The target is Btr, a helix-turn-helix transcriptional activator from Methylobacterium, possibly represented here by a single domain: MLERGGGGGALTSSQRVSVAPAHVRRAEEYIRAHLDSVLSLPHLAEKAGSSMRSLQEGFRQFRDSTISDFILAQRLDRWRALILASDPEAKVGDLALSVGLGHLGRAAAAYRDRFGEAPSQTLRQRRR

The starting binder is a nanobody, numbered sequentially along its chain rather than by an antibody scheme: EVQLVESGGGLVQAGGSLRLSCVASGININNNFYAWYRQPPGNERDWVATIVKELIWRADSVKGRFTVSRDNAKNTLYLQMNSLEPEDTATYYCWDILRFIWGQGTLVTVSS

Here is the predicted structure of the unmutated complex.
Amino acid sequence: MLERGGGGGALTSSQRVSVAPAHVRRAEEYIRAHLDSVLSLPHLAEKAGSSMRSLQEGFRQFRDSTISDFILAQRLDRWRALILASDPEAKVGDLALSVGLGHLGRAAAAYRDRFGEAPSQTLRQRRR
Amino acid sequence: EVQLVESGGGLVQAGGSLRLSCVASGININNNFYAWYRQPPGNERDWVATIVKELIWRADSVKGRFTVSRDNAKNTLYLQMNSLEPEDTATYYCWDILRFIWGQGTLVTVSS
Repeated sequence: MLERGGGGGALTSSQRVSVAPAHVRRAEEYIRAHLDSVLSLPHLAEKAGSSMRSLQEGFRQFRDSTISDFILAQRLDRWRALILASDPEAKVGDLALSVGLGHLGRAAAAYRDRFGEAPSQTLRQRRR
Repeated sequence: EVQLVESGGGLVQAGGSLRLSCVASGININNNFYAWYRQPPGNERDWVATIVKELIWRADSVKGRFTVSRDNAKNTLYLQMNSLEPEDTATYYCWDILRFIWGQGTLVTVSS
């Protein structure tokens, strides 16, 4: 019988970021390593050693996110990273495709929502 | 578990050459996205070069002088630096772009 005295009201949001279960962590690692590939829920569940439902619940509970939204956020972060680490003549659309962002209009809207500027603006500001 | 370890830094005379290595462990570097960055003393980190599959991009300041290559058998990324200038003095980092993992860096000092 485990007796854990809860600290209660002193917890911060950073202290509430608990270690996710192993299957969630394994899926996250796989996602980050394969962002340039098609990522399907059945395959992710297999790689995580989990059922699809358990994996979806784990992301909701421990990451406050759907798996699809998590993947999108990871791809957008890498798109920005590539824009910042690219040749002046690189095209932002080609960079998006390279990290698995296939619908460029939707990707650009999501990028703007996440970063507060368009991908092309990031590229122009970086080239100074 | 996944680590990037840079090596090959040191003191070199202006005009000289140096080859940096970034050895990956816990992953294979093939088909992954890598960059070299550098941080001059007292300054922000600057992009140096990127390798994505067969594509190589380099900052204008290093074009013609620096080359990036990959040896998949040794799981190693290289930065060949030629015609070094004092302005190239910095700590050089390799970066796994997909995993957002940085190495610990290797110091390059270019003296006049």

The site combines helical surface around Btr's Ala33, Asp77 to Leu82, and Leu95 to Ser98 with a loop spanning Ala85 to Asp87. The nanobody's CDR3 lies mainly against the stretch from Asp77 to Leu82, its CDR2 and framework meet the loop, and Phe33 in its CDR1 rests on Btr's Leu82 and Ser98. All structures and outcomes here are computed, with each change judged from a predicted interface and nothing measured. Every round alters the nanobody, working from the current lead, which is initially the starting design.

The first round changes Asn32 to Gly and Arg99 to Tyr, and the variant ranks far lower, with no reliable binding pose. Asn32 in CDR1 has no consistent contact with Btr, while Arg99 in CDR3 leans on the target's Ala33. Glycine may loosen its loop, and a rigid ring may fit poorly in place of a flexible arginine, but the effects cannot be separated.

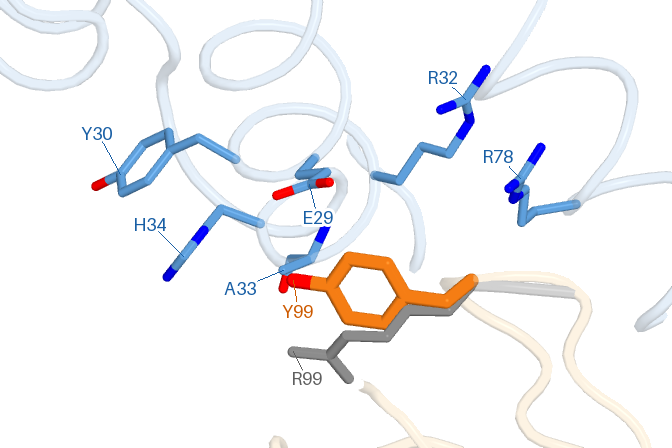
Arg99 to Tyr near Btr's Arg32, Ala33 and Arg78, with the old side chain gray, the new one orange and target residues blue. In every panel, a dashed line is a polar contact in that particular model; the text follows the consensus of the predictions, so the two can differ.

Next come Asn32 to Pro, Tyr34 to Phe and Phe100 to Glu, which together rank much lower. The model cannot place this variant with confidence. Only Phe100 has a steady interface role, packing on Btr's Asp77, Arg78 and Ala81. Glutamate removes that ring and brings negative charge toward Asp77, a plausible cost, although the CDR1 changes could also distort the binder.

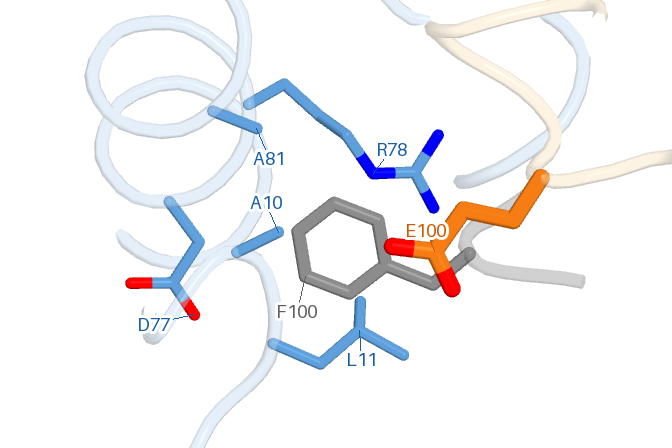
Phe100 to Glu, with Btr's Asp77, Arg78 and Ala81.

With Arg58 to Lys and Arg99 to Lys, the nanobody is expected to be a far weaker binder. No dependable pose emerges, even though both changes preserve charge. Arg58 makes no lasting contact, so suspicion falls on Arg99, whose longer reach and flat tip may suit Btr's Ala33 better than lysine does.

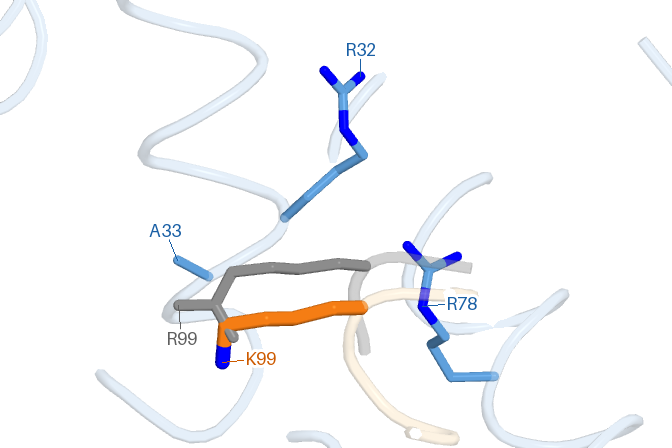
Arg99 to Lys beside the target's Arg32, Ala33 and Arg78.

Changing Leu98 to Ile alone drops the design far down the ranking and leaves its placement uncertain. Leu98 in CDR3 hydrogen-bonds to Btr's Arg78 through its backbone, which isoleucine could do in principle. Isoleucine branches closer to the backbone, however, and may disturb the loop shape that this bond needs.

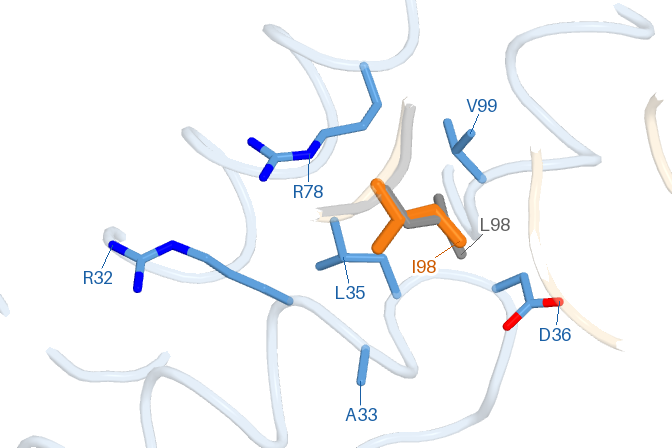
Leu98 to Ile among Btr's Leu35, Asp36, Arg78 and Val99.

Thr50 to Ile and Ile97 to Phe give a design that ranks far lower and has no settled pose. Thr50 in CDR2 hydrogen-bonds to the backbone of Btr's Ala85, and isoleucine lacks the hydroxyl to do so. Ile97 packs on the target's Leu82, where a ring may be too bulky. Either change could be responsible.

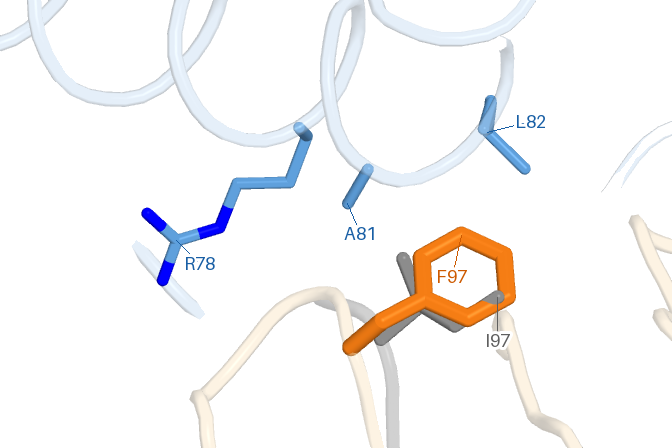
Ile97 to Phe next to Btr's Arg78, Ala81 and Leu82.

The pairing of Leu98 to Gln with Phe100 to Gln is predicted to bind much more weakly. With no trustworthy pose, only the old contacts offer clues: Leu98 bonds to Btr's Arg78, and Phe100 covers Asp77, Arg78 and Ala81. Polar amides probably make poor substitutes for this hydrophobic face of CDR3.

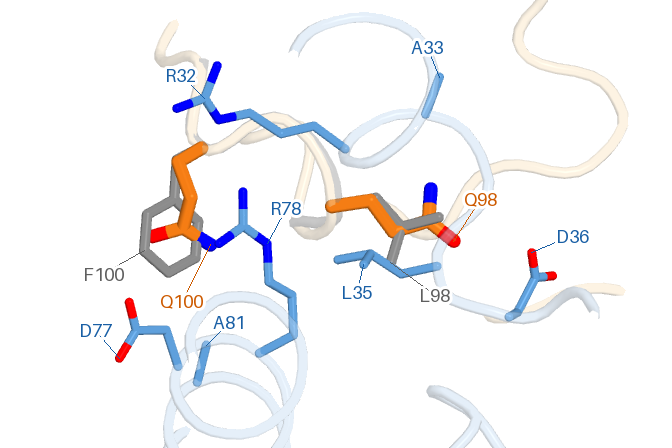
Leu98 to Gln and Phe100 to Gln, with the target's Leu35, Asp77, Arg78 and Ala81.

The following round changes Ile27 to Arg and Leu98 to Phe; it ranks higher and becomes the current lead. Ile27 had no steady partner, whereas Arg27 forms a salt bridge with Btr's Glu29. Phe98 keeps the backbone bond to Arg78 and adds packing against the target's Arg32, Leu35, Asp36, Arg78 and Val99, suggesting room that leucine left unfilled. The binder's Asn30 also bonds to the backbone of Btr's Ala33, and its Lys53 meets Asp36. Both changes look useful, though their shares are unknown.

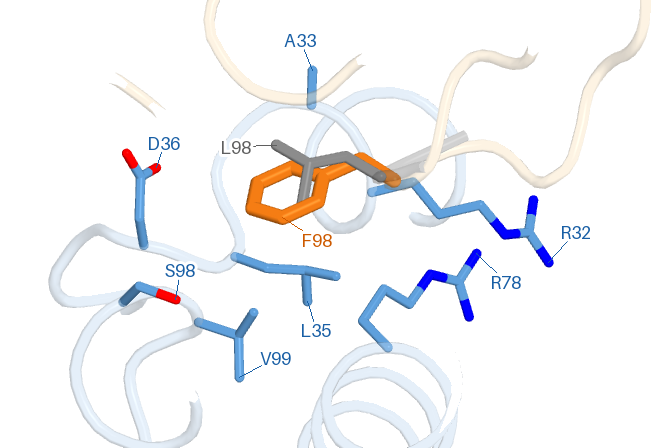
Leu98 to Phe amid Btr's Arg32, Leu35, Asp36, Arg78 and Val99.

On this new lead, Thr50 to Ile and Phe100 to Tyr rank much lower. The prediction finds no convincing pose. Isoleucine again removes the hydroxyl available to Btr's Ala85, while tyrosine adds one to the ring lying on Asp77, Arg78 and Ala81. The repeat casts doubt on Ile50 without clearing Tyr100.

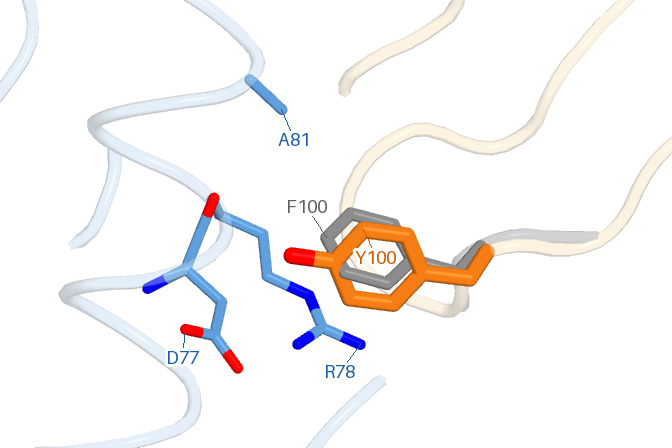
Phe100 to Tyr against the target's Asp77, Arg78 and Ala81.

Asn28 to Phe, made on its own, is expected to give a stronger binder and is carried forward. The asparagine only grazes Btr's Glu29, Tyr30, Ala33 and His34, but the ring packs against Glu29 and Tyr30. This gain belongs to a single change, and it likely comes from covering helix surface that the small polar side chain could hardly reach.

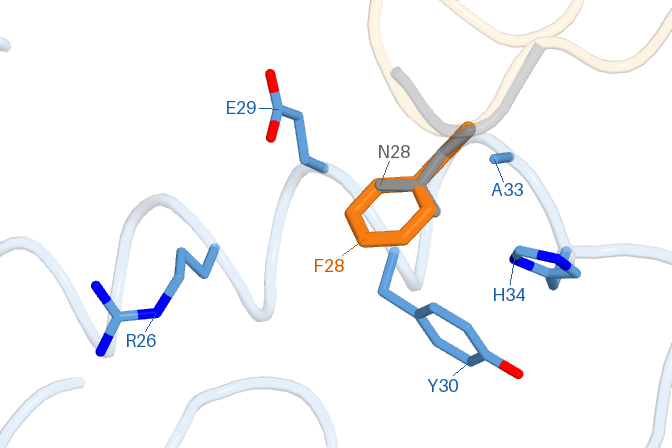
Asn28 to Phe beside Btr's Glu29, Tyr30, Ala33 and His34.

Phe33 to Leu, Trp57 to Asn and Phe98 to Leu together rank far below the current lead, and no firm pose remains. In the lead, Phe33 lies on Btr's Asp36 and Ser98, Trp57 on Ser86, Asp87 and Leu95, and Phe98 on the patch around Leu35 and Val99. Taking a ring out of every CDR at once probably sacrifices too much packing.

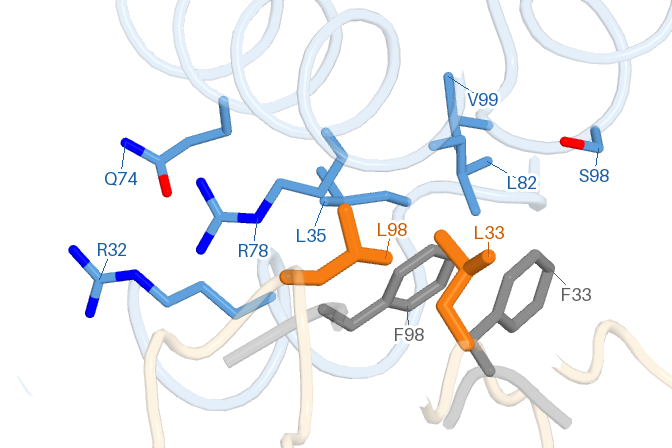
Phe98 to Leu and Phe33 to Leu, with the target's Leu35, Arg78, Leu82, Ser98 and Val99.

When Arg27 to Leu is combined with Phe28 to Asn, the design ranks lower. Neither new residue holds on to Btr, so the salt bridge to Glu29 and the packing on Glu29 and Tyr30 disappear. The binder's Asn30 loses its bond to Ala33, and its Phe33 trades Asp36 for Leu82. A pose survives, suggesting that this part of CDR1 reinforces an interface anchored elsewhere.

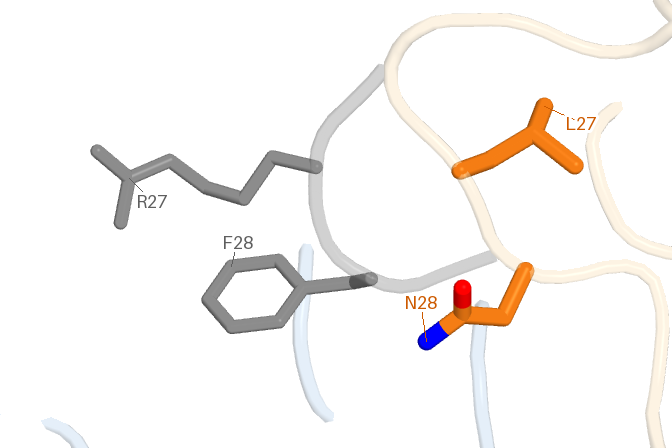
Phe28 to Asn and Arg27 to Leu, with no target residue near enough to be drawn.

Asn31 to Val with Phe100 to Trp ranks higher and takes over as the current lead. Position 31 has no stable contact before or after. Trp100 meets the same Btr residues as phenylalanine, Asp77, Arg78 and Ala81, perhaps covering them more fully. Packing also appears between the binder's Arg27 and Btr's Glu29, Phe28 and Ala33, and Ile97 and Arg78. Against that, the binder's Asn30 and Trp47 lose hydrogen bonds to the target backbone, and Phe98 leaves Btr's Arg32. These mixed shifts do not single out a cause.

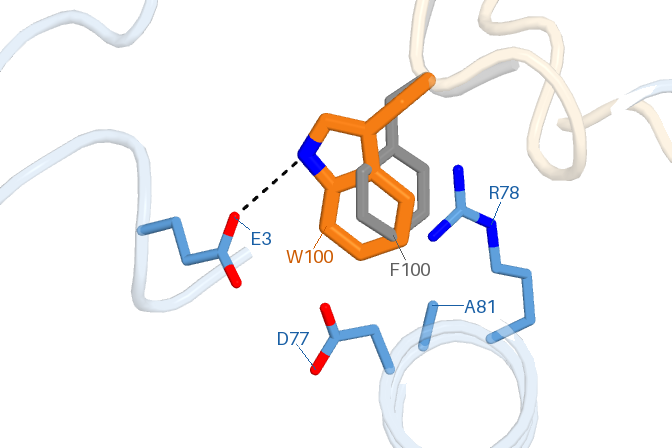
Phe100 to Trp over Btr's Asp77, Arg78 and Ala81.

A round with Phe33 to His, Ile56 to Pro and Trp57 to Phe yields a design expected to bind more strongly, and all three changes are kept. His33 swaps packing on Btr's Asp36 and Ser98 for a hydrogen bond to the Ser98 backbone, which phenylalanine's ring cannot donate. Phe57 stays on Ser86 and Leu95 and touches Ala90 instead of Asp87. Pro56, like the isoleucine, has no steady contact, but may stiffen CDR2. The combination gains even though the binder's Lys63 loses its salt bridge to Asp87 and Phe98 stops packing on Arg78.

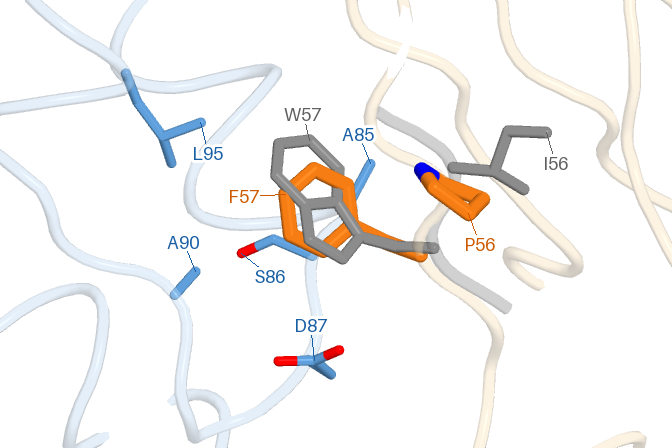
Trp57 to Phe and Ile56 to Pro near the target's Ser86, Asp87, Ala90 and Leu95.

Thr50 to His, Val52 to Gly and Trp95 to Tyr send the ranking sharply lower. The variant cannot be positioned reliably. Histidine may be too large to reproduce Thr50's bond to Btr's Ala85, and tyrosine offers less surface than Trp95 to Ala81. Val52 only brushes the target's Leu82 and Ser98, though glycine there could relax CDR2.

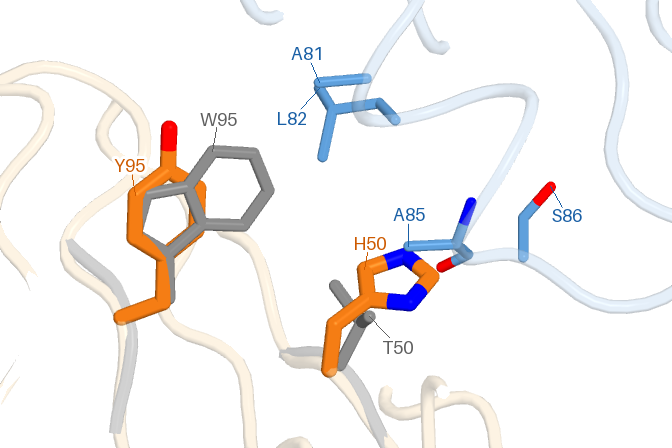
Thr50 to His and Trp95 to Tyr, with Btr's Ala81, Leu82, Ala85 and Ser86.

For Arg27 to Gly plus Phe98 to His, the prediction is a much weaker binder. Glycine gives up the salt bridge and packing with Btr's Glu29, and neighboring Phe28 comes away from Glu29, Tyr30 and Ala33. His98 keeps the backbone bond to Arg78 and the contact with Leu35, but its smaller, more polar ring misses Asp36 and Val99. New packing of the binder's His33 on Leu82 evidently does not compensate.

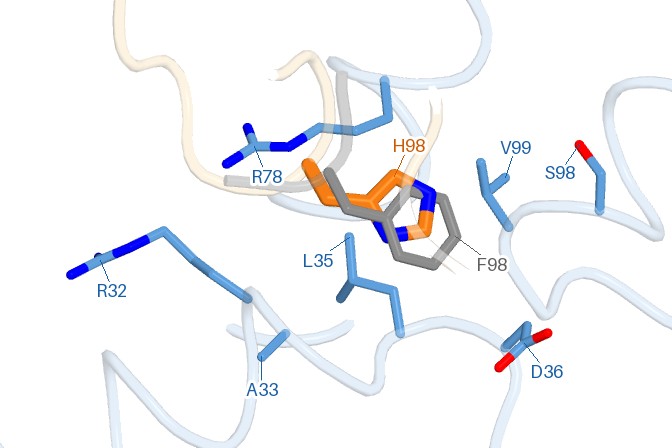
Phe98 to His among the target's Leu35, Asp36, Arg78 and Val99.

Phe98 to Tyr and Arg99 to Glu rank far lower as a pair. The pose shifts, and Tyr98 hydrogen-bonds to the backbone of Btr's Asp36 and Ser98. It retains the Arg78 bond and packs on Ala33 and Leu35, but no longer on Asp36 or Val99. Glu99 exchanges packing on the target's Ala33 for a salt bridge with Arg32, and the binder's Asn30, His33 and Ile97 gain contacts too. These additions do not explain the fall; the new polar bonds may come at the price of a poorer overall fit.

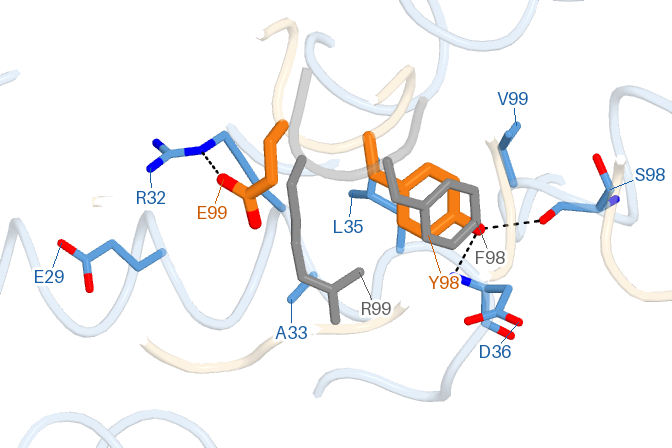
Phe98 to Tyr and Arg99 to Glu, with Btr's Arg32, Ala33, Leu35, Asp36, Ser98 and Val99.

With Thr50 to Phe, Phe57 to Tyr and Trp100 to Tyr, the design is expected to be a far weaker binder. Phe50 packs on Btr's Leu82, Ala85 and Leu95 but forfeits the hydrogen bond to Ala85. Tyr57 holds only Ala90, and Tyr100 only Arg78. The binder's Trp47 and Val52 gain some packing, but Ile97 loses its backbone bond to Arg78, and Asp60 comes near the like-charged Asp87 of Btr. Bulk at position 50 may be pushing the other contacts out of place.

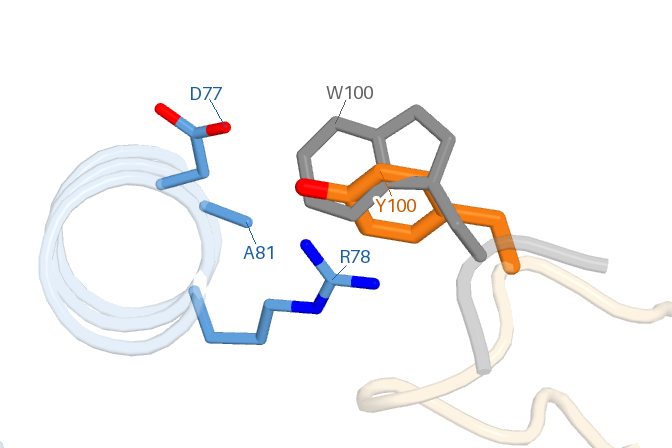
Trp100 to Tyr beside the target's Asp77, Arg78 and Ala81.

The best design is therefore the one from the thirteenth round. It carries Arg27, Phe28, Val31, His33, Pro56, Phe57, Phe98 and Trp100, ranks far higher than the start and has a confidently predicted interface. Its sequence is: EVQLVESGGGLVQAGGSLRLSCVASGRFINVNHYAWYRQPPGNERDWVATIVKELPFRADSVKGRFTVSRDNAKNTLYLQMNSLEPEDTATYYCWDIFRWIWGQGTLVTVSS

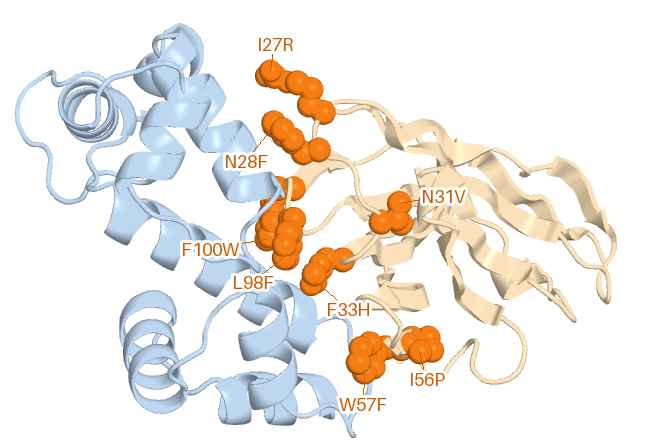
The final complex, with Btr pale blue, the nanobody pale orange and the side chains that differ from the start as orange spheres.

The predictions favor a hydrophobic CDR3 whose backbone bonds to Btr's Arg78 at binder positions 97 and 98. Phe98 covers the target's Leu35, Asp36 and Val99, Trp100 covers Asp77, Arg78 and Ala81, and Trp95 adds packing on Ala81, while Arg99 rests on Ala33. In CDR1, they favor a positive side chain at 27 for Btr's Glu29, an aromatic ring at 28 for Glu29 and Tyr30, and histidine at 33 to bond with the Ser98 backbone. Around the target's Ala85 loop, they favor the small, hydroxyl-bearing Thr50, flanked by packing from Trp47 and Phe57.

The modelled results argue against isoleucine at binder position 98, polar side chains at 98 or 100 (tyrosine included), replacing Thr50 or Arg99, and stripping several rings at once. Only the benefit of Phe28 and the cost of Ile98 were seen in isolation, so the other preferences are inferred from changes made together.